# Designing a nanobody against a bacterial Fido domain protein

This site on a bacterial Fido domain-containing protein mixes two kinds of chemistry. Its helices and loops present aliphatic and aromatic side chains close to several acidic ones, so a binder has to cover nonpolar surface without stranding charges away from water. The binder here is a 125-residue nanobody (VHH). All structures and outcomes below are computed predictions, and none comes from an assay.

Target sequence: MKYLSIEEILILHEYQINTYGGKAGIQDLRMLESAVFRPQTTFDGKDLYETVFEKAVALLFSIIKNHPFVDGSKRTGLHAAITFLELNGHDIAATDSKLVKLGLDITSNLFDEKRAVEILRGF

Starting nanobody: EVQLVESGGGLVQPGGSLRLSCAASGFISLPLFMSWVRQAPGKGLEWVATIDLAGKKIYYVDSVKGRFTISRDNAKKSLYLQMNSLRAEDTAVYYCARLRYGGFGGPPDNDFYHRGQGTLVTVSS

Modelled complex:
Amino acid sequence: MKYLSIEEILILHEYQINTYGGKAGIQDLRMLESAVFRPQTTFDGKDLYETVFEKAVALLFSIIKNHPFVDGSKRTGLHAAITFLELNGHDIAATDSKLVKLGLDITSNLFDEKRAVEILRGF
Amino acid sequence: EVQLVESGGGLVQPGGSLRLSCAASGFISLPLFMSWVRQAPGKGLEWVATIDLAGKKIYYVDSVKGRFTISRDNAKKSLYLQMNSLRAEDTAVYYCARLRYGGFGGPPDNDFYHRGQGTLVTVSS
């Protein structure tokens, strides 16, 4: 399993800001660290998130909900989750509009992580 | 849908130069790592070069170091390979690719996640 580092997430964030706008900067470093580590979380010595898709959703939700950047947390979370899936052998064939909608729905608390896994698999 | 389209191949004499281009479309999220790989006639895929999204981490196979330069333009969603001092052994179909994990010191094997149709480079003496 290949995990994204904080440095790699910051590279994705910089790209999103430079391409689509917004203010650069980390709003909360501890929340960023927490979000980046979330896919590797263990409980009782076992991974809390078992599948690559569960781990990708954990990363996505944590970046969006923790809001670790001044701007671009949603876009960065989507980019990070797709990058994590691709690094671990899964291509995501979703349109930009479907990905944006997923990010907005998560921000609006329309469904839980379990439902987001189903949606992401169906892409 | 993600699409990768290579161009810039052709026939060139030994010692010559070519610049390959790869246009990416359909990404909301450009890949963190992009690579050039090549396939010589009758051989498997060989990893050539990798560049990260920021252009800070750049890697080459030993056989092309000092002759080839990988670059990218994220605003144009494009990847480039400047090939100088070309040799007969550089003859191959060149592909731009998104690598699976482990591609920095060479691909894990032929497990490229996604690549285009390729562009033929022929170096003929």

Numbering runs sequentially along each chain and follows no antibody scheme. In the starting model, CDR1 lies against target residues including Glu8, His79, Thr83 and Leu99. CDR2 covers the target's Ile11, Leu12 and Tyr15, while Arg98 in CDR3 forms salt bridges with the target's Glu86 and Asp91. Each mutant is built on the best design so far and compared with it.

## I28V/L32N

With I28V/L32N in CDR1, predicted binding is weaker. In the starting design, Ile28 rests against the target's Asp96 and Leu99 and makes a backbone hydrogen bond to Asp96, while Leu32 touches the target's Glu8 and Thr83. The mutant cannot be placed reliably, so its contacts are unknown. Both mutations reduce nonpolar surface, and either could be responsible.

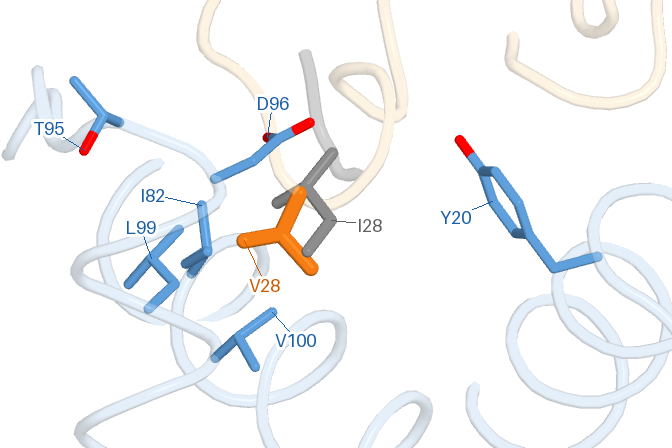
I28V near the target's Ile82, Asp96 and Leu99, with the old side chain in gray, the new one in orange and target residues in blue. These views use one predicted model apiece and draw its polar contacts as dashes; the text follows the consensus of the predictions, so the two can differ.

## L53Y

The CDR2 mutation L53Y also weakens predicted binding. Leu53 sits on a nonpolar patch formed by the target's Ile11, Leu12 and Tyr15, and with tyrosine there the model finds no dependable binding position. A rigid aromatic ring may fit this spot less well than a smaller, branched side chain.

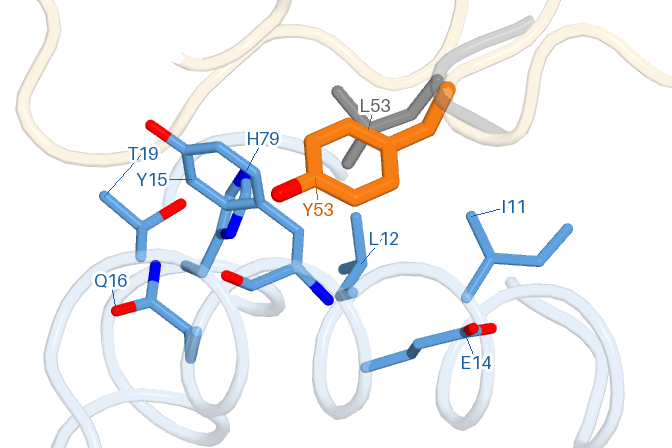
L53Y laid onto the earlier design's pose, beside the target's Ile11, Leu12 and Tyr15.

## A54L/K56R

The modelled interface improves greatly with A54L/K56R, both in CDR2, and this mutant becomes the best design so far. Ala54 reaches only the target's Ile11, whereas Leu54 extends across Ile11, Glu14 and Tyr15. Lys56 has no lasting partner, but Arg56 forms a salt bridge with the target's Glu14. Broader nonpolar coverage and a new charge pair are both plausible gains, though their shares cannot be separated.

The nanobody also shifts on the target. Its Lys57 gains a salt bridge to the target's Glu7, and its Ile28 meets the target's Ala93 and Ala94 while losing the hydrogen bond to Asp96. Binder Leu53 gives up the target's Ile11 and Leu12.

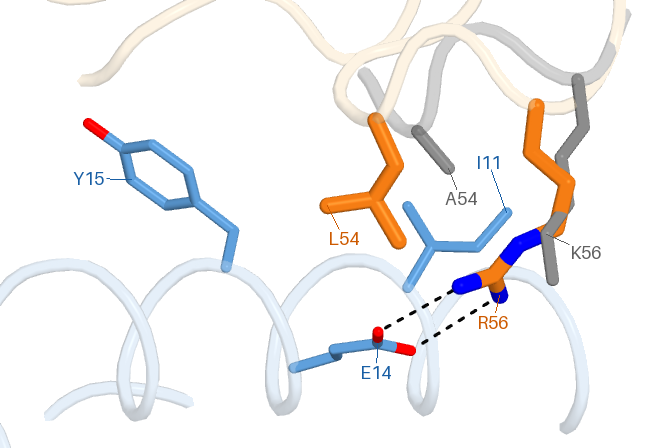
A54L/K56R with the target's Ile11, Glu14 and Tyr15.

## I28Y/R100W

Combining I28Y in CDR1 with R100W in CDR3 makes the modelled interface deteriorate. Ile28 lies along the target's Ile92, Ala93, Ala94 and Leu99; tyrosine keeps Leu99 but trades the loop residues for Ile82 and Asp96. Arg100, which in the shifted pose forms a salt bridge with the target's Asp91, gives way to a tryptophan against the target's Leu87. Binder His114 picks up a hydrogen bond to Asp91, apparently too little to offset the losses.

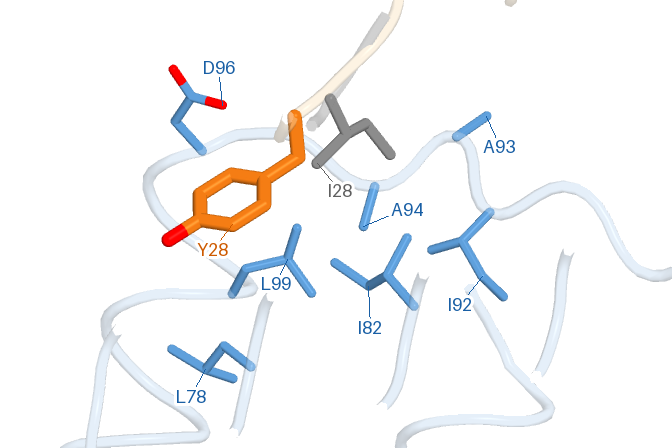
I28Y among the target's Ile82, Ile92, Ala93, Ala94, Asp96 and Leu99.

## L32D

Predicted binding is much weaker with L32D. This CDR1 leucine nestles among the target's Glu8, Ile11, Leu12 and Thr83, and the aspartate mutant has no trustworthy placement. The likely costs are lost nonpolar packing and a carboxylate brought close to the negative charge of Glu8.

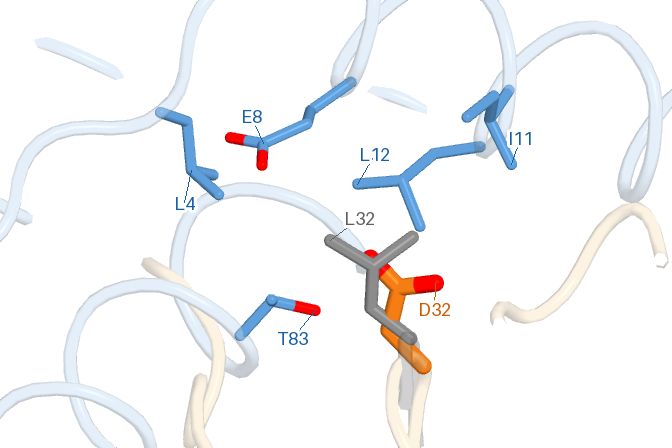
L32D superimposed on the earlier design's pose, with the target's Glu8, Ile11, Leu12 and Thr83.

## I28Y/R100M

I28Y/R100M gives weaker predicted binding. Tyr28 retains only the target's Leu99, again leaving the Ile92 to Ala94 loop. Met100 cannot replace arginine's salt bridge to the target's Asp91 and finds no regular partner, although binder Phe33 now touches the target's Glu8. Both Tyr28 mutants also remove Arg100, so neither shows which loss matters more.

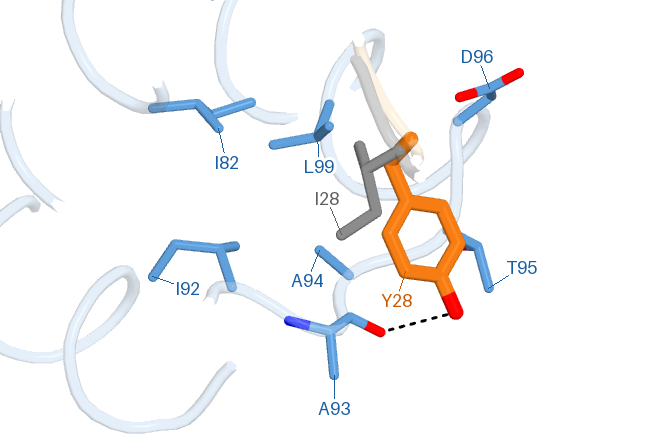
I28Y beside the target's Ile92, Ala93, Ala94 and Leu99.

## L53W

With L53W, the modelled interface deteriorates sharply. In the best design so far, Leu53 leans on the target's Tyr15; the tryptophan mutant yields no reliable arrangement. Taken with L53Y, this suggests that the position has little room for an aromatic ring.

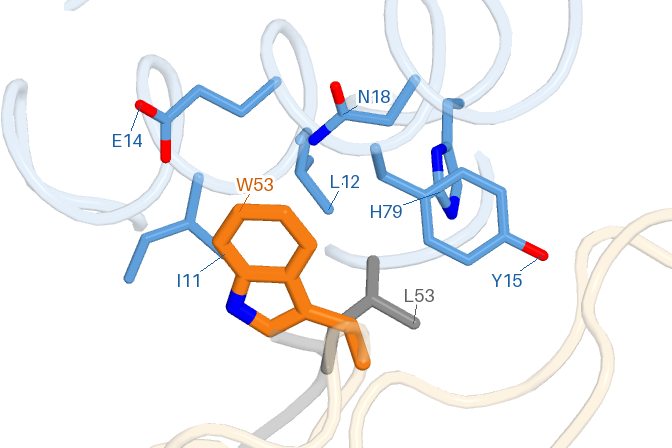
L53W near the target's Ile11, Leu12, Tyr15 and His79.

## I28T/L30P

The CDR1 pair I28T/L30P strengthens predicted binding, and both mutations are carried forward. Where Ile28 only packs against the target, Thr28 hydrogen-bonds to the backbone of the target's Ile92 and Ala94 and also touches Ile82, Ala94 and Leu99. Pro30 preserves leucine's contact with the target's Tyr15 and its backbone hydrogen bond to His79, and adds packing against His79.

Threonine's hydroxyl suits an exposed loop backbone, and proline may stiffen CDR1, but neither mutation is tested alone. Elsewhere, binder Leu53 regains the target's Leu12, and binder Arg115 forms a salt bridge with the target's Asp91.

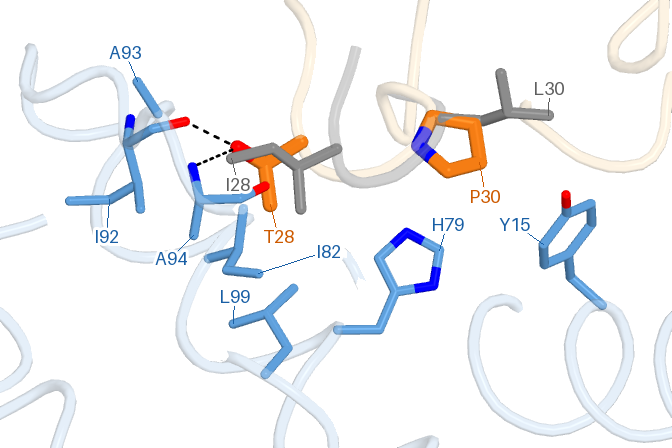
I28T/L30P with the target's Tyr15, His79, Ile82, Ile92 and Ala94.

## R56F

R56F leaves predicted binding far weaker. Phenylalanine cannot reproduce the salt bridge between this CDR2 arginine and the target's Glu14, and the mutant's position on the target becomes uncertain. As a single mutation, it supports the idea that this charge pair helps anchor CDR2.

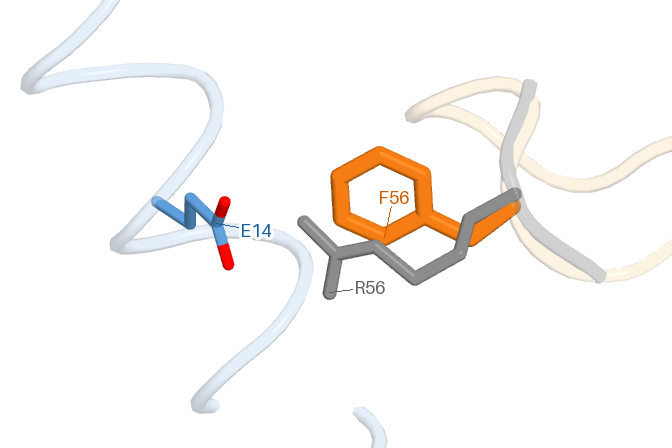
R56F laid onto the earlier design's pose, opposite the target's Glu14.

## L54F/Y101G

The modelled interface deteriorates markedly with L54F/Y101G. Leu54 in CDR2 covers the target's Ile11, Glu14 and Tyr15, while Tyr101 in CDR3 only grazes the target's Glu8. No dependable structure emerges for the mutant. Disturbing the well-packed leucine seems the likelier cause, but glycine could also change the shape of CDR3.

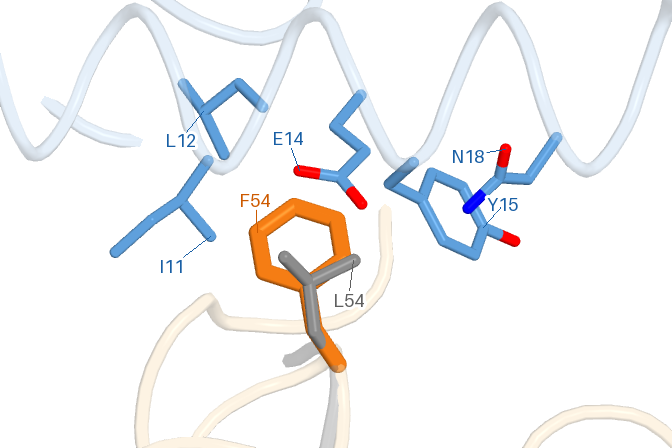
L54F superimposed on the earlier design's pose, by the target's Ile11, Glu14 and Tyr15.

## L32M

L32M makes predicted binding much weaker. Methionine is nonpolar like the leucine it replaces among the target's Glu8, Ile11, Leu12 and Thr83, yet the model can no longer place the nanobody with confidence. Since asparagine, aspartate and methionine all appear in poorer mutants, this spot probably depends on leucine's branched shape as well as its nonpolar character.

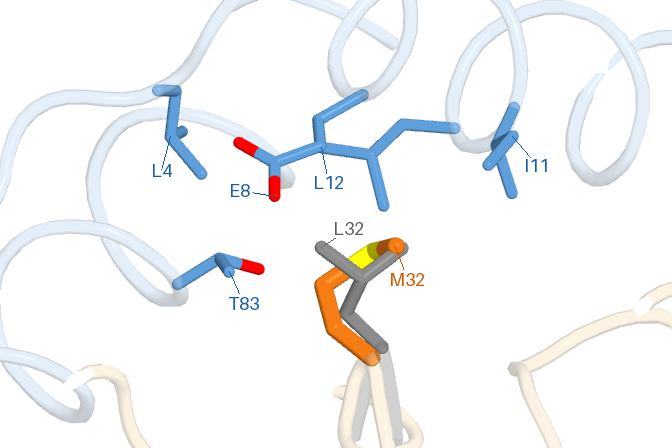
L32M laid onto the earlier design's pose, amid the target's Leu4, Glu8, Ile11, Leu12 and Thr83.

## R98W/F112Y

In CDR3, R98W/F112Y causes a large deterioration of the modelled interface. Trp98 still lies against the target's Glu86 but lacks arginine's salt bridges to Glu86 and Asp91. Position 112 makes no consistent contact with either side chain. Binder Leu32 also loses the target's Thr83 and binder Arg115 loses Asp91, while binder Tyr101 gains the target's Lys2. Removing a positive charge from this acidic patch is the most natural explanation, although F112Y may contribute.

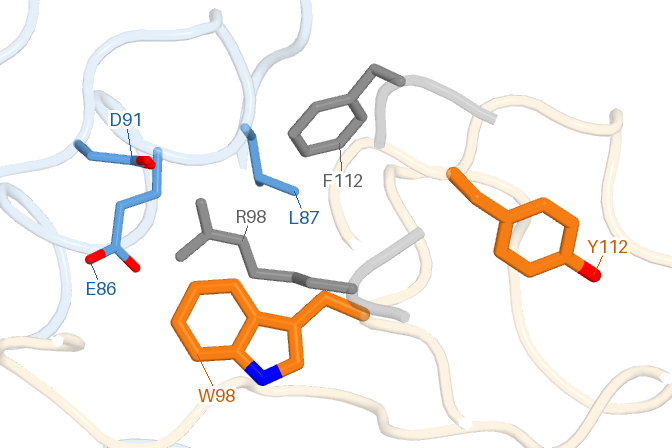
R98W/F112Y with the target's Glu86, Leu87 and Asp91.

## L99G/N110T

Predicted binding is stronger with L99G/N110T in CDR3, which becomes the best design so far. Binder position 99 has no stable target contact before or after, and Thr110 just brushes the target's Lys2 where Asn110 has no partner. Binder Thr28 even loses the target's Leu99, and the salt bridge from binder Arg115 to the target's Asp91 disappears. The contacts do not explain the gain; a change in loop conformation is one possibility.

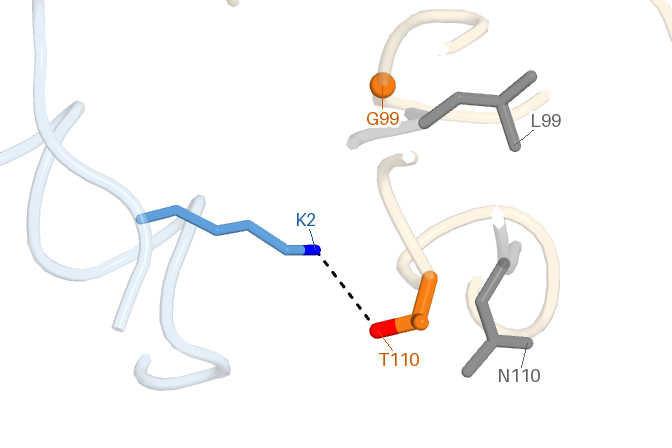
L99G/N110T with the target's Lys2.

## G102Y

G102Y weakens predicted binding. Neither glycine nor tyrosine at this CDR3 position stays in touch with the target, so the contacts offer no explanation. The loop may rely on backbone angles that glycine adopts more easily.

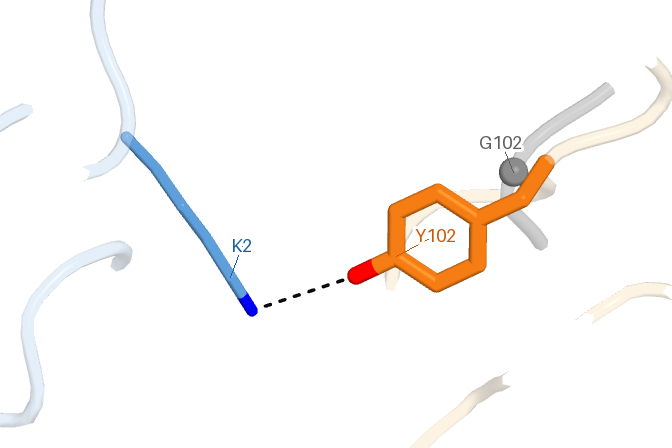
G102Y with the target's Lys2.

## S29E

Much weaker predicted binding follows from S29E in CDR1. The small serine fits against the target's His79 and Ile82, whereas the glutamate mutant has no well-defined pose. A longer, charged side chain may crowd this spot, and the target's nearby Glu86 could repel it.

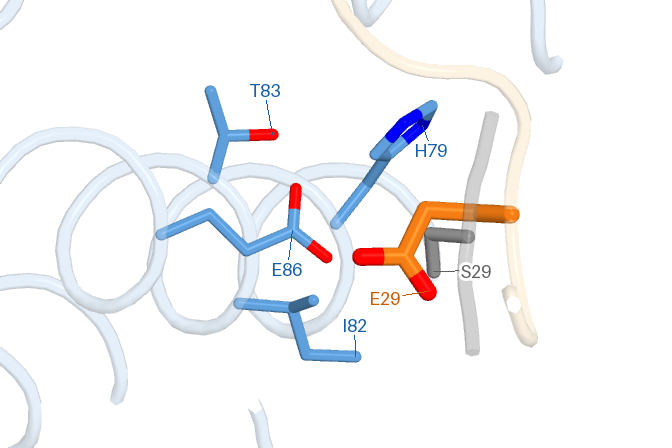
S29E superimposed on the earlier design's pose, near the target's His79, Ile82, Thr83 and Glu86.

## L53F/P108Q

With L53F/P108Q, the modelled interface deteriorates severely. Beforehand, Leu53 in CDR2 contacts the target's Tyr15, and Pro108 in CDR3 makes only a glancing contact with the target's Lys2. The mutant's placement is too uncertain to read. The result fits the other aromatic substitutions at position 53, though losing the proline may matter too.

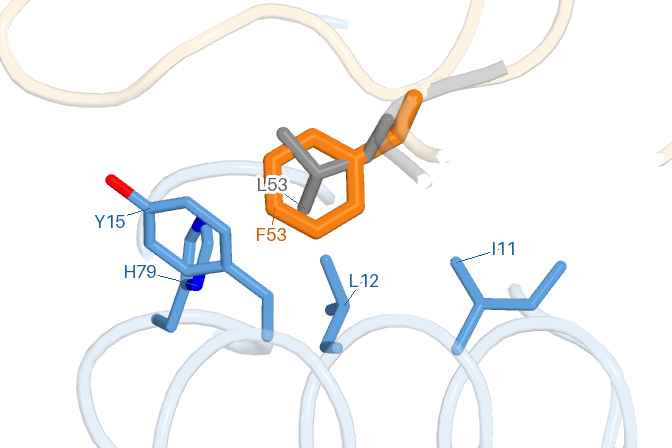
L53F beside the target's Ile11, Leu12, Tyr15 and His79.

## F104G

The modelled interface improves with F104G, and the mutation is kept. This CDR3 position has no persistent target contact as either phenylalanine or glycine, so direct interactions do not account for the result. Dropping a bulky side chain might let the loop settle more favorably.

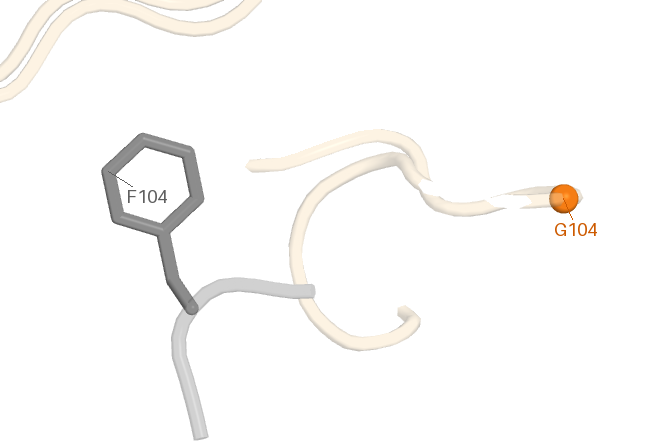
F104G with the old binder laid onto the new pose and no target residue close enough to be drawn.

## S29I

Predicted binding becomes weaker with S29I. Isoleucine keeps serine's contacts with the target's His79 and Ile82 and also reaches the target's Leu99, while binder Arg100 gains a hydrogen bond to the backbone of the target's Tyr3. However, the neighboring binder residue Thr28 loses Ile82. Together with S29E, this suggests that position 29 is best kept small, and it shows that added contacts need not make a better design.

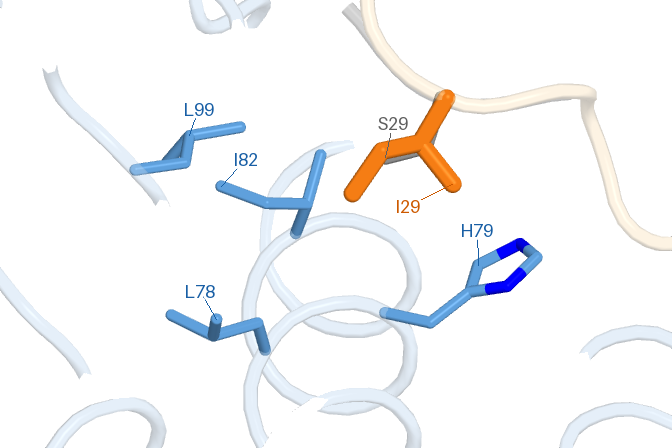
S29I among the target's Leu78, His79, Ile82 and Leu99.

## I28T/L30P/A54L/K56R/L99G/F104G/N110T

The best design overall combines A54L/K56R, I28T/L30P, L99G/N110T and F104G. Its predicted binding is far stronger than that of the starting nanobody, and its interface is modelled with confidence.

Final nanobody: EVQLVESGGGLVQPGGSLRLSCAASGFTSPPLFMSWVRQAPGKGLEWVATIDLLGRKIYYVDSVKGRFTISRDNAKKSLYLQMNSLRAEDTAVYYCARGRYGGGGGPPDTDFYHRGQGTLVTVSS

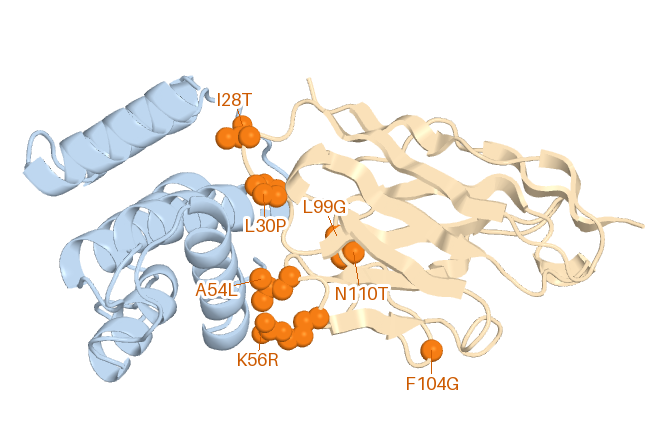
The whole final complex, with the target in pale blue, the binder in pale orange and side chains that differ from the start as orange spheres.

## What the predictions favor

The predictions favor branched aliphatic side chains over the target's Ile11, Leu12 and Tyr15, supplied by binder Leu32, Leu53 and Leu54. Beside these, CDR1 does best with compact residues: Thr28 hydrogen-bonds to the target's backbone at Ile92 and Ala94, and Ser29 and Pro30 fit against the target's His79.

Around this core, the models favor positive charges facing the target's acids. Binder Arg56 pairs with Glu14 and binder Arg98 with Glu86 and Asp91, with the clearest evidence for Arg56, which is replaced on its own. In the final model, binder Lys57, Arg100 and Asp111 also form salt bridges with the target's Glu7, Glu8 and Lys2, respectively, and binder His114 hydrogen-bonds to the target's Asp91. Where CDR3 makes no lasting contact, glycine is favored at 102 and 104, and at 99 together with Thr110, for reasons the contacts leave open.

The predictions argue against aromatic rings at binder position 53, larger side chains at 29, and even a conservative swap to methionine at 32. Every mutant that trades a salt-bridging arginine for a nonpolar residue also has weaker predicted binding.